# Side-chain swaps in a minibinder against a DUF1828 protein

## The starting design and its interface

The starting design is a helical minibinder of 68 residues. Its target is a DUF1828 domain-containing protein from Bacteroidales, possibly represented here by a single domain.

Target sequence: MGWIDNRIAEYYQWQKDNTAIREDKGTGWFSVSTPFVGVLNDNIEIFVKKESETKILLSDDGETIEKLFLSGVDVLRSQKRKDYMQKVANNFGIKITPEGEIVTESNGADFARKMHNFMSAISSISDMSRLSNNK

Starting binder sequence: QEEFDLEDDRFKRKARNLEVLRDKAEELSEPFVREFDELFDEFQRNGLTDEIREAVRQFAKKIREALQ

Predicted complex (target, then binder):
């Protein structure tokens, strides 16, 4: 009865132990380094700022699309790749700016769900580097 | 107690990201590595200006075509 509950608790503790938070004082931004893997096997790092009690911004600071570009996948200059990214954005409730920044926003109460979906979207978009070899 | 400088962090991230192109250039040839090294030196002196960003884009495209 307890073995699976204990293993799941270990997984949550591992995530907690491998998440690092840093503050850029004076700007209101925080960096959150996570154990989840994105482009080029780099850990996903996100940036968070509280605008108000009901508005929290999440951003990848443009890293995902930049890394894809450097790996040979220019998603902003391919309509097929842009269409795929828009499908990911719709599925996970995130937005991609014209400059290539991946963003979303939380009302506070939904932060955990929004952050989970945000990291899932980044991971899904990051997988495009594995598809670049085939035209 | 954990603090960071977002702008310095951005510069360091850009430098690390550019190393991807060096790894690919090493797989191809010494002329490609030499071209990267010149571009990287410009980036370190000037940051990622519009001119350097375009040069990086063109170099990345050249690498991609050579690897096909």
């Amino acid at each position: 009865m307890g073995w699976i509950d204990n293993r799941i608790a270990e997984y949550y503790q591992w995530q907690k132990d491998n998440t690092a938070i840093r503050e850029d004082k004076g700007t209101g931004w925080f960096s959150v380094s996570t154990p989840f893997v994105g482009v080029l096997n780099d850990n996903i790092e996100i940036f968070v700022k509280k605008e108000s009690e009901t508005k929290i911004l999440l951003s990848d600071d443009g890293e995902t699309i930049e890394k894809l570009f450097l790996s040979g996948v220019d998603v902003l200059r391919s309509q097929k790749r842009k269409d795929y990214m828009q499908k990911v954005a719709n599925n996970f409730g995130i937005k991609i700016t014209p400059e290539g920044e991946i963003v979303t926003e939380s009302n506070g109460a939904d932060f955990a769900r929004k952050m989970h979906n945000f990291m899932s979207a980044i991971s899904s978009i990051s997988d495009m580097s594995r598809l670049s070899n085939n035209k | 107690q954990e603090e960071f400088d977002l702008e310095d962090d951005r510069f360091k991230r850009k430098a690390r990201n550019l190393e991807v192109l060096r790894d690919k250039a090493e797989e191809l040839s010494e002329p490609f590595v030499r071209e990267f090294d010149e571009l990287f030196d410009e980036f370190q002196r000037n940051g990622l200006t519009d001119e350097i960003r375009e040069a990086v884009r063109q170099f990345a495209k050249k690498i991609r075509e050579a690897l096909q």

All structures and binding outcomes below are computational predictions, and none comes from an assay.

The binder's N-terminal loop lies along a target strand, where the binder's Phe4 makes a backbone hydrogen bond with the target's Glu23. Helix 1 presents basic side chains to the target's Asp61, Glu63 and Glu66, then runs past its Leu40 and Leu70. Helix 3 meets the target around Phe69 and Gly72. Each step makes one or more swaps in the running best, initially the starting design, and is compared with it.

## Helices 3 and 2

Step 1 is R64H. In helix 3, Arg64 rests against the target's Gly72 and hydrogen bonds to its backbone. The predicted call on R64H: far better, and it becomes the running best. His64 hydrogen bonds to the backbone of both Leu70 and Gly72 on the target and lies against Ser71 and Gly72. A compact ring probably suits the exposed backbone at this helix end better than a long, flexible arginine.

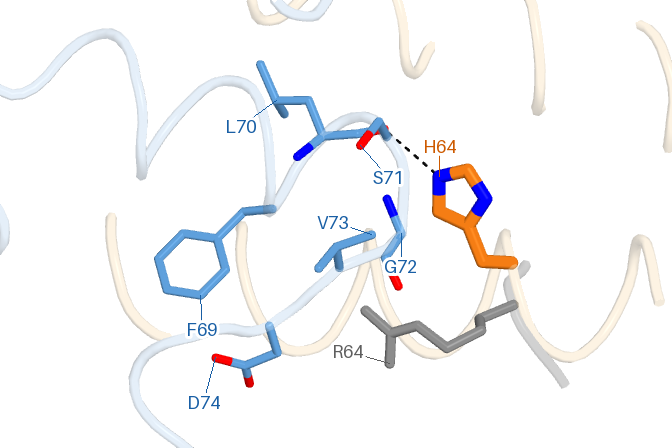
R64H near the target's Leu70, Ser71 and Gly72, with the old side chain in gray, the new one in orange and target residues in blue. Dashes in these pictures mark polar contacts in a single prediction; the discussion ignores those that don't recur across predictions.

Step 2, P31E, replaces a helix 2 proline that has no lasting contact with the target. With the binder so modified, its predicted affinity holds steady, and the running best is unchanged. Glu31 also stays clear of the target, which probably explains the indifference despite small contact shifts elsewhere.

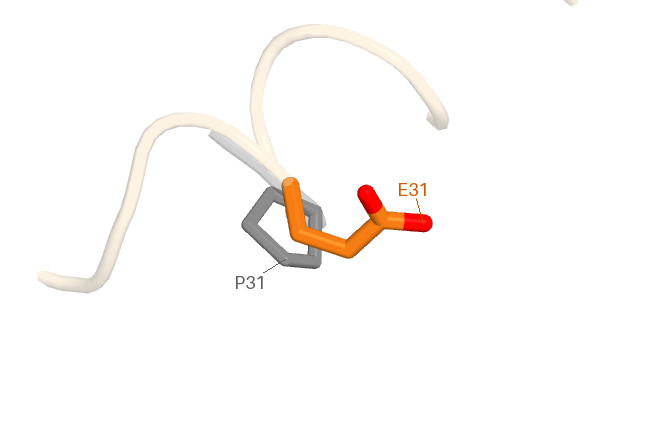
P31E, with no target residue close enough to draw.

## Helix 1 and the N-terminal loop

Step 3 is R13W. In helix 1, Arg13 lies against the target's Phe47 and Glu63 and forms salt bridges with Asp61 and Glu63. The binder bearing R13W is predicted to engage the target far less tightly than the running best does, and is dropped. It cannot be placed reliably on the target. The likely cause is that a bulky, neutral indole cannot pair with the two carboxylates.

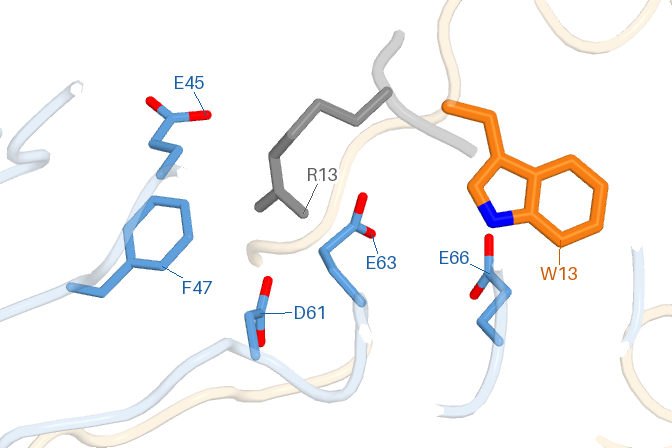
R13W overlaid on the earlier pose, with the target's Phe47, Asp61 and Glu63.

Step 4 is L18R+R53K. Leu18 in helix 1 grazes the target's Leu70, while Arg53 in helix 3 has no regular partner on the target. With this pair, the binder is predicted to bind far less tightly, and neither swap is kept. No dependable pose emerges. A charge at position 18 might disturb the hydrophobic packing near Leu70, but the sparse contacts explain little and the two swaps cannot be separated.

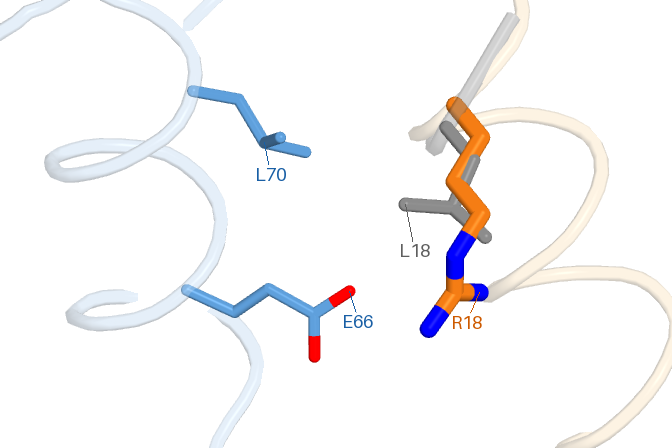
L18R near the target's Glu66 and Leu70.

Step 5, E3K, reverses the charge of a loop residue that touches the target's Lys25 and forms a salt bridge with it. Predicted binding under E3K is impaired, so Glu3 stays. Lys3 instead meets the target's Thr27, Trp29 and Glu101, while the binder's Phe4 loses contact with the target's Arg22 and Glu23. Repulsion from Lys25 may redirect the loop, at a cost the new contacts do not repay.

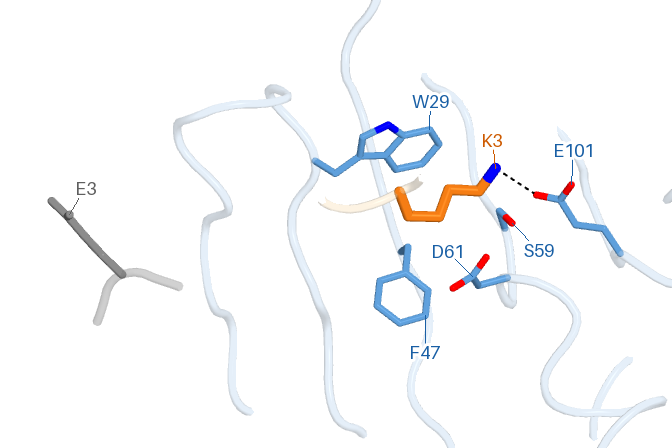
E3K with the old binder overlaid on the new pose, near the target's Trp29 and Glu101.

Step 6 is F4L+L21I. Phe4 nestles among the target's Arg22, Glu23, Asp24, Phe30, Ser31 and Phe47, and Leu21 in helix 1 leans on the target's Leu70. The predicted call on F4L+L21I: far worse, and the pair is discarded. The model finds no reliable placement. Leucine may be unable to cover the broad surface that the phenyl ring occupies, although either swap could contribute.

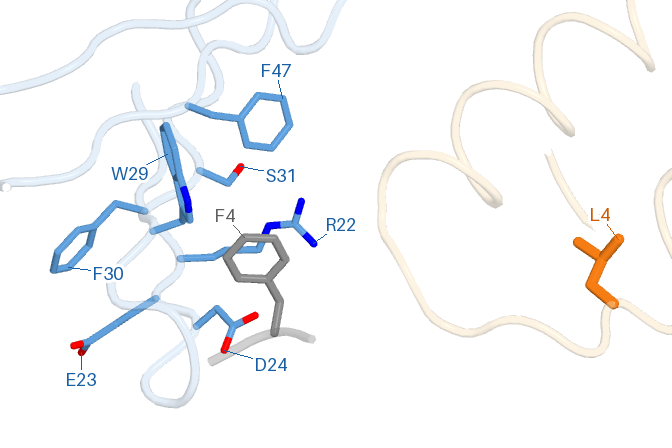
F4L overlaid on the earlier pose, with the target's Arg22, Glu23, Asp24, Phe30, Ser31 and Phe47.

Step 7 makes L21I alone, again at the contact with the target's Leu70. Through this swap the binder's predicted affinity falls, and Leu21 is retained. Ile21 only brushes Leu70, probably because branching nearer the backbone puts its bulk in the wrong place. The loss is smaller than in step 6, suggesting that F4L added a cost of its own there.

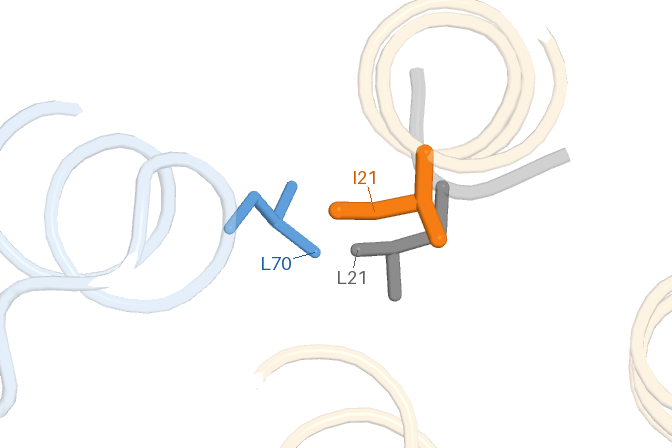
L21I beside the target's Leu70.

Step 8, E3I+F4N, changes both the partner of the target's Lys25 and the ring that lies on the target's strands. The binder bearing this pair is predicted to engage the target less tightly than the running best does, and is set aside. The pose shifts, neither new residue keeps a target contact, and the binder's Leu6 leaves the target's Trp29 and Phe47. The loop appears to lose its hold, plausibly for want of the aromatic ring, though neither swap is isolated.

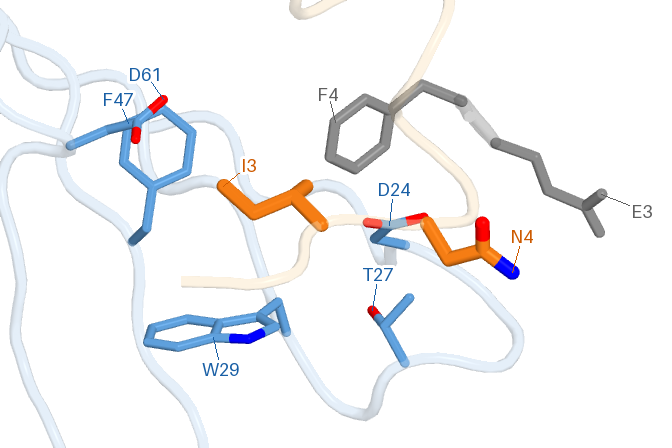
F4N and E3I with the old binder overlaid on the new pose, near the target's Asp24, Trp29 and Phe47.

Step 9 is Q1M+R13A. The terminal Gln1 lightly touches the target's Ile21 and Glu23, and Arg13 bridges its Asp61 and Glu63. With these swaps, the binder is expected to bind far less tightly, and both are rejected. No trustworthy pose is obtained. Alanine removes both the charge and the reach of Arg13, which would fit step 3, but Q1M may share responsibility.

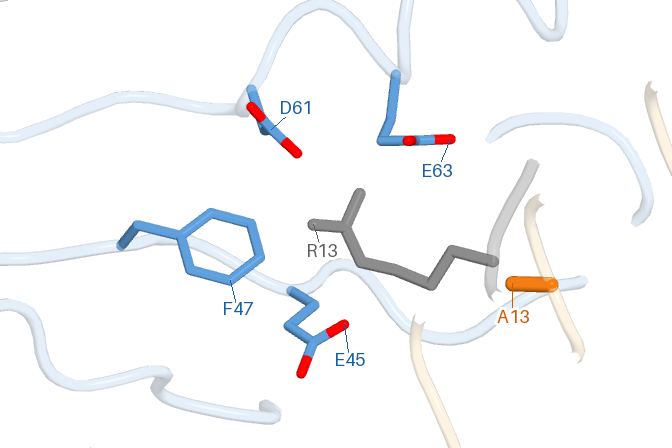
R13A near the target's Glu45, Phe47, Asp61 and Glu63.

## Around the target's Glu63–Ser71 helix

Step 10 is K14M+E19R, both in helix 1. Lys14 forms salt bridges with the target's Glu63 and Glu66, whereas Glu19 has no consistent target contact. Predicted binding under this pair is improved, and it joins R64H in the running best. Met14 merely skims Glu66, and Arg19 stays off the target. Elsewhere, the binder's Arg53 gains a salt bridge with Glu66, its Arg13 settles against Asp61, and its Lys24 hydrogen bonds to the backbone of Ser71. Removing Lys14 may free Glu66 for Arg53, and Arg19 may suit a largely acidic site from a distance, but neither swap can be credited alone.

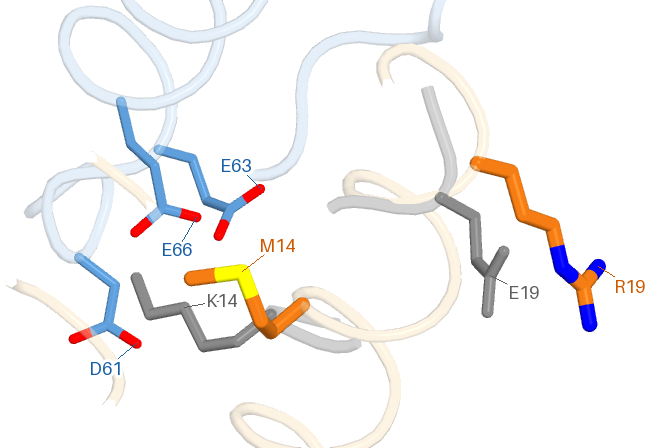
K14M and E19R, with the target's Asp61, Glu63 and Glu66.

Step 11 is Q1M+N17F. Gln1 now touches the target's Ile21 and Phe30, while Asn17 in helix 1 hydrogen bonds to its Glu63 and Glu66 and lies against Lys67. The predicted call on Q1M+N17F: far worse, so the running best stands. Met1 adds contacts along the target strand, and Phe17 trades the hydrogen bonds for contact with Leu70. The binder's Leu21 and Ala60 lose the target's Leu70 and Phe69, respectively. The ring may wedge the helices apart, although Q1M is again a possible contributor.

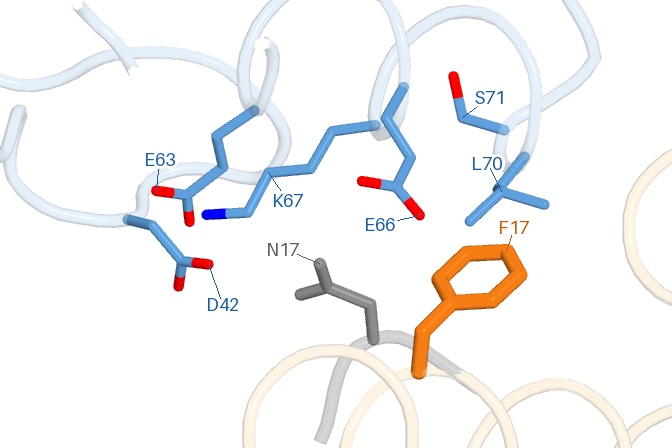
N17F among the target's Glu63, Glu66, Lys67 and Leu70.

Step 12, E3Y+M14E, alters the partner of the target's Lys25 and the methionine that skims its Glu66. Through these swaps the binder's predicted affinity falls, and neither is carried forward. Tyr3 touches Glu23 and Lys25 without a salt bridge. Glu14 sets a negative charge beside Glu66, which loses its hydrogen bond to the binder's Asn17. Repulsion is a plausible cause, though not one tested separately.

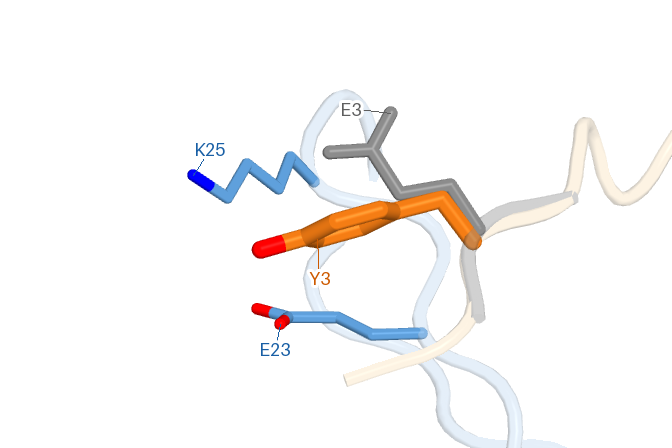
E3Y beside the target's Glu23 and Lys25.

Step 13 is E3L+N17D, changing the salt bridge to the target's Lys25 and the hydrogen bonds to its Glu63 and Glu66. The binder bearing this pair is predicted to engage the target about as tightly as the running best does, and is not adopted. Leu3 still touches Lys25. Asp17 contacts the target's Leu40 and Lys67 but sits near the like charges of Asp42 and Glu63. Unless the swaps offset each other, those polar bonds seem dispensable, and small size may matter more at position 17.

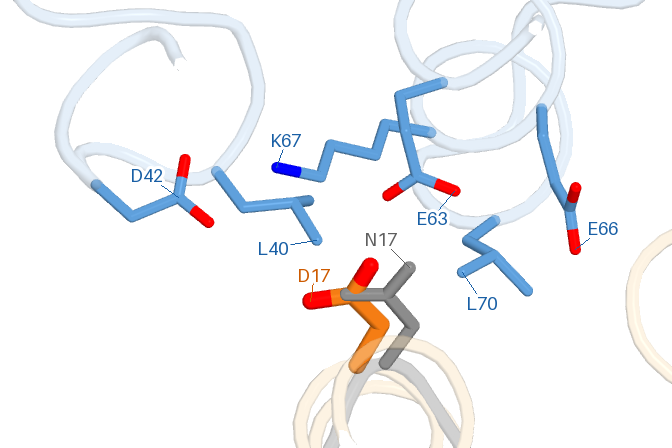
N17D among the target's Leu40, Asp42, Glu63 and Lys67.

## Helix 3 and the acidic patch

Step 14, V56I, enlarges a helix 3 residue that just reaches the target's Leu70. With V56I, the modelled binder appears to bind about as tightly, and Val56 remains. Ile56 makes the same marginal contact, so the extra carbon probably buries little additional surface.

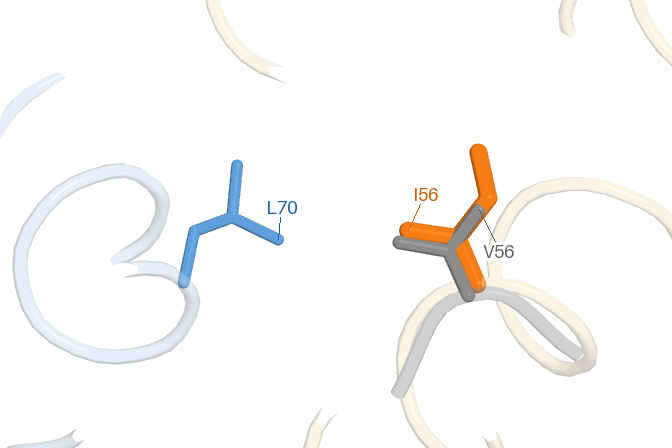
V56I near the target's Leu70.

Step 15 is R13K. Arg13 touches the target's Phe47, Asp61 and Glu63 and pairs with both acids. Predicted binding under R13K is impaired, and the arginine stays. Lys13 forms salt bridges with Glu45 and Glu63, gives up Asp61 and Phe47, and approaches the target's positive Arg22. The binder's Asn17 also loses both hydrogen bonds. The loss is milder than with tryptophan, suggesting that charge helps but that the flat guanidinium group fits this site best.

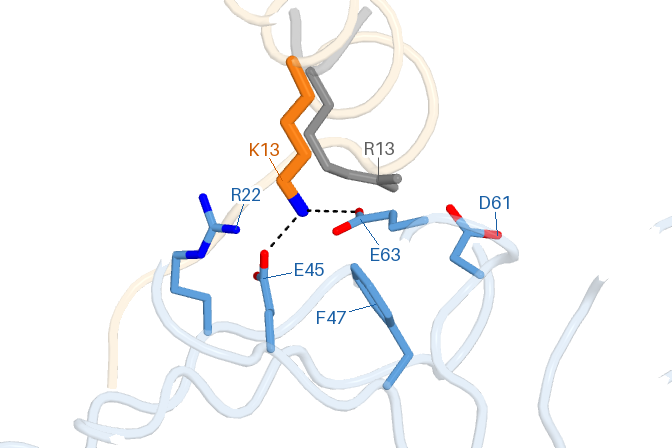
R13K among the target's Arg22, Glu45, Phe47, Asp61 and Glu63.

Step 16 is K61T. In helix 3, Lys61 rests on the target's Phe69, close to the like charge of its Arg77. The predicted call on K61T: no real difference, and it is not kept. Thr61 only grazes Phe69, so lost packing may cancel any relief from repulsion.

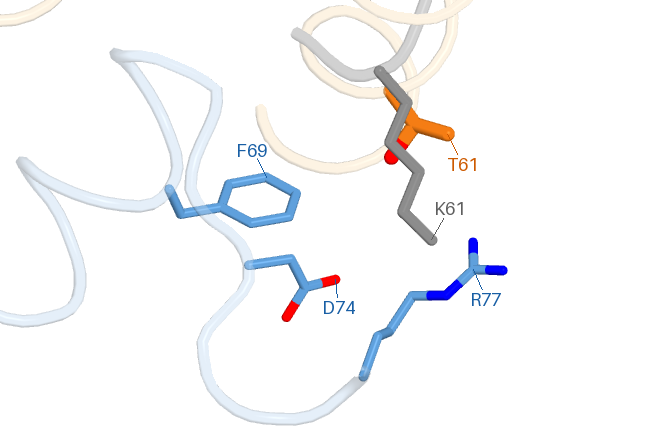
K61T near the target's Phe69 and Arg77.

Step 17, R13L+R57K, replaces the arginine on the target's Asp61 and Glu63 and a helix 3 arginine that lies on its Phe69. Through these swaps the binder's predicted affinity falls sharply, and both are abandoned. The binder has no well-supported pose. Leucine cannot form salt bridges, consistent with the other losses at position 13, while the effect of R57K remains unresolved.

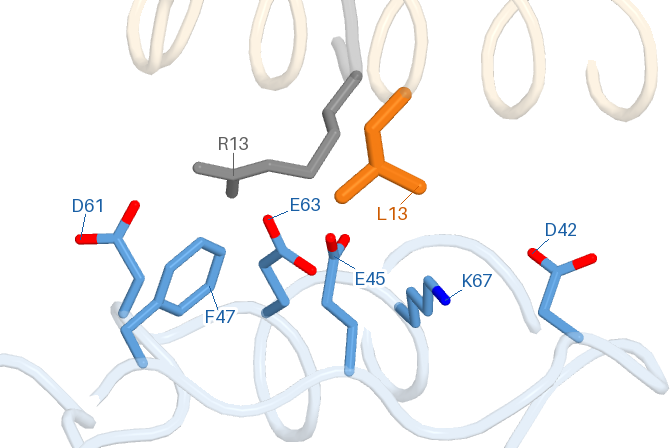
R13L near the target's Phe47, Asp61 and Glu63.

## Helix 2 and the N-terminal loop

Step 18 tries P31E in the current running best, where Pro31 still makes no lasting target contact. The binder bearing it is predicted to engage the target about as tightly as the running best does, and the proline stays. Glu31 again finds no partner, in keeping with a position outside the interface.

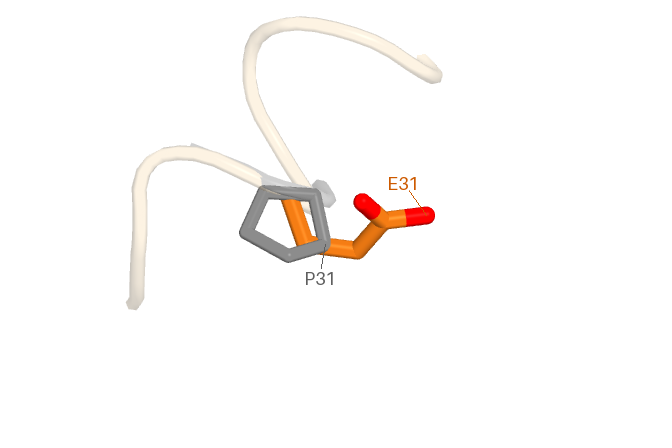
P31E, with no target residue within drawing range.

Step 19 is D5T. The loop residue Asp5 sits near the like charge of the target's Asp24. With D5T, the modelled binder appears to bind just about as tightly, and the running best is unchanged. Thr5 lightly touches Asp24, and the binder's Arg13 gains a salt bridge with the target's Glu45. However, the binder's Glu2 loses its backbone hydrogen bond to Glu23, and its Glu3 leaves Lys25, so gains and losses may balance.

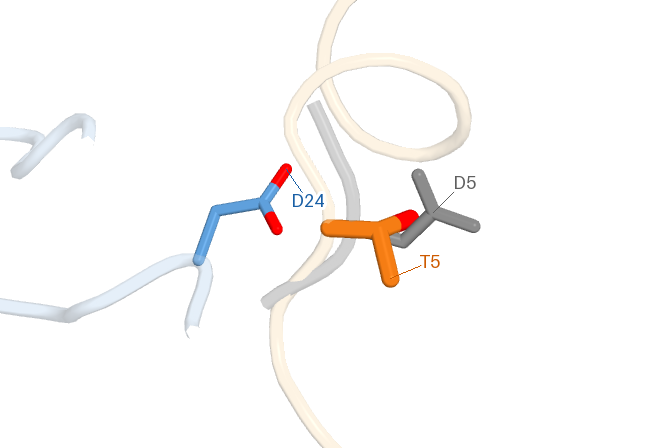
D5T beside the target's Asp24.

## The whole interface

The best design overall is K14M+E19R+R64H. It is predicted to bind far better than the starting design, and its interface is modelled with confidence.

Final binder sequence: QEEFDLEDDRFKRMARNLRVLRDKAEELSEPFVREFDELFDEFQRNGLTDEIREAVRQFAKKIHEALQ

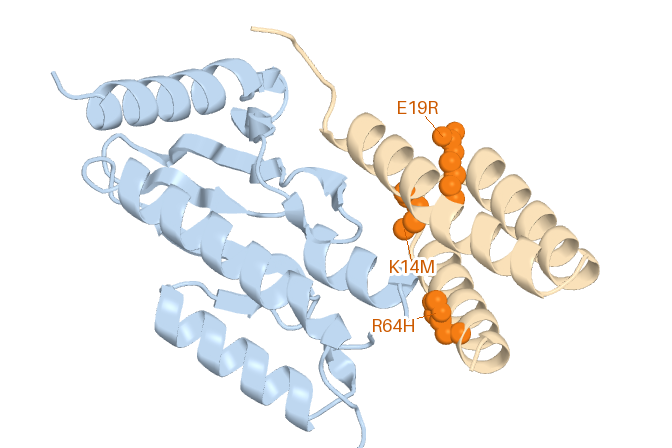
The final complex, with the target in pale blue, the binder in pale orange and the side chains that differ from the start as orange spheres.

The predictions favor arginine at binder position 13, spanning the target's Asp61 and Glu63 beside Phe47, and histidine at 64, hydrogen bonded to the backbone of Leu70 and Gly72. They also favor leucine at 21 against the target's Leu70. Evidence from paired swaps supports phenylalanine at 4 on the target's strands, a small polar residue at 17, and methionine at 14 together with arginine at 19. Positions 5, 31, 56 and 61 tolerate the replacements tried, without predicted gain.

The predictions argue against replacing Arg13, even with lysine, and against isoleucine at 21 or lysine at 3. Less certainly, because these changes came in pairs, they disfavor a nonaromatic residue at 4, an acid at 14, a bulky ring at 17 and arginine at 18.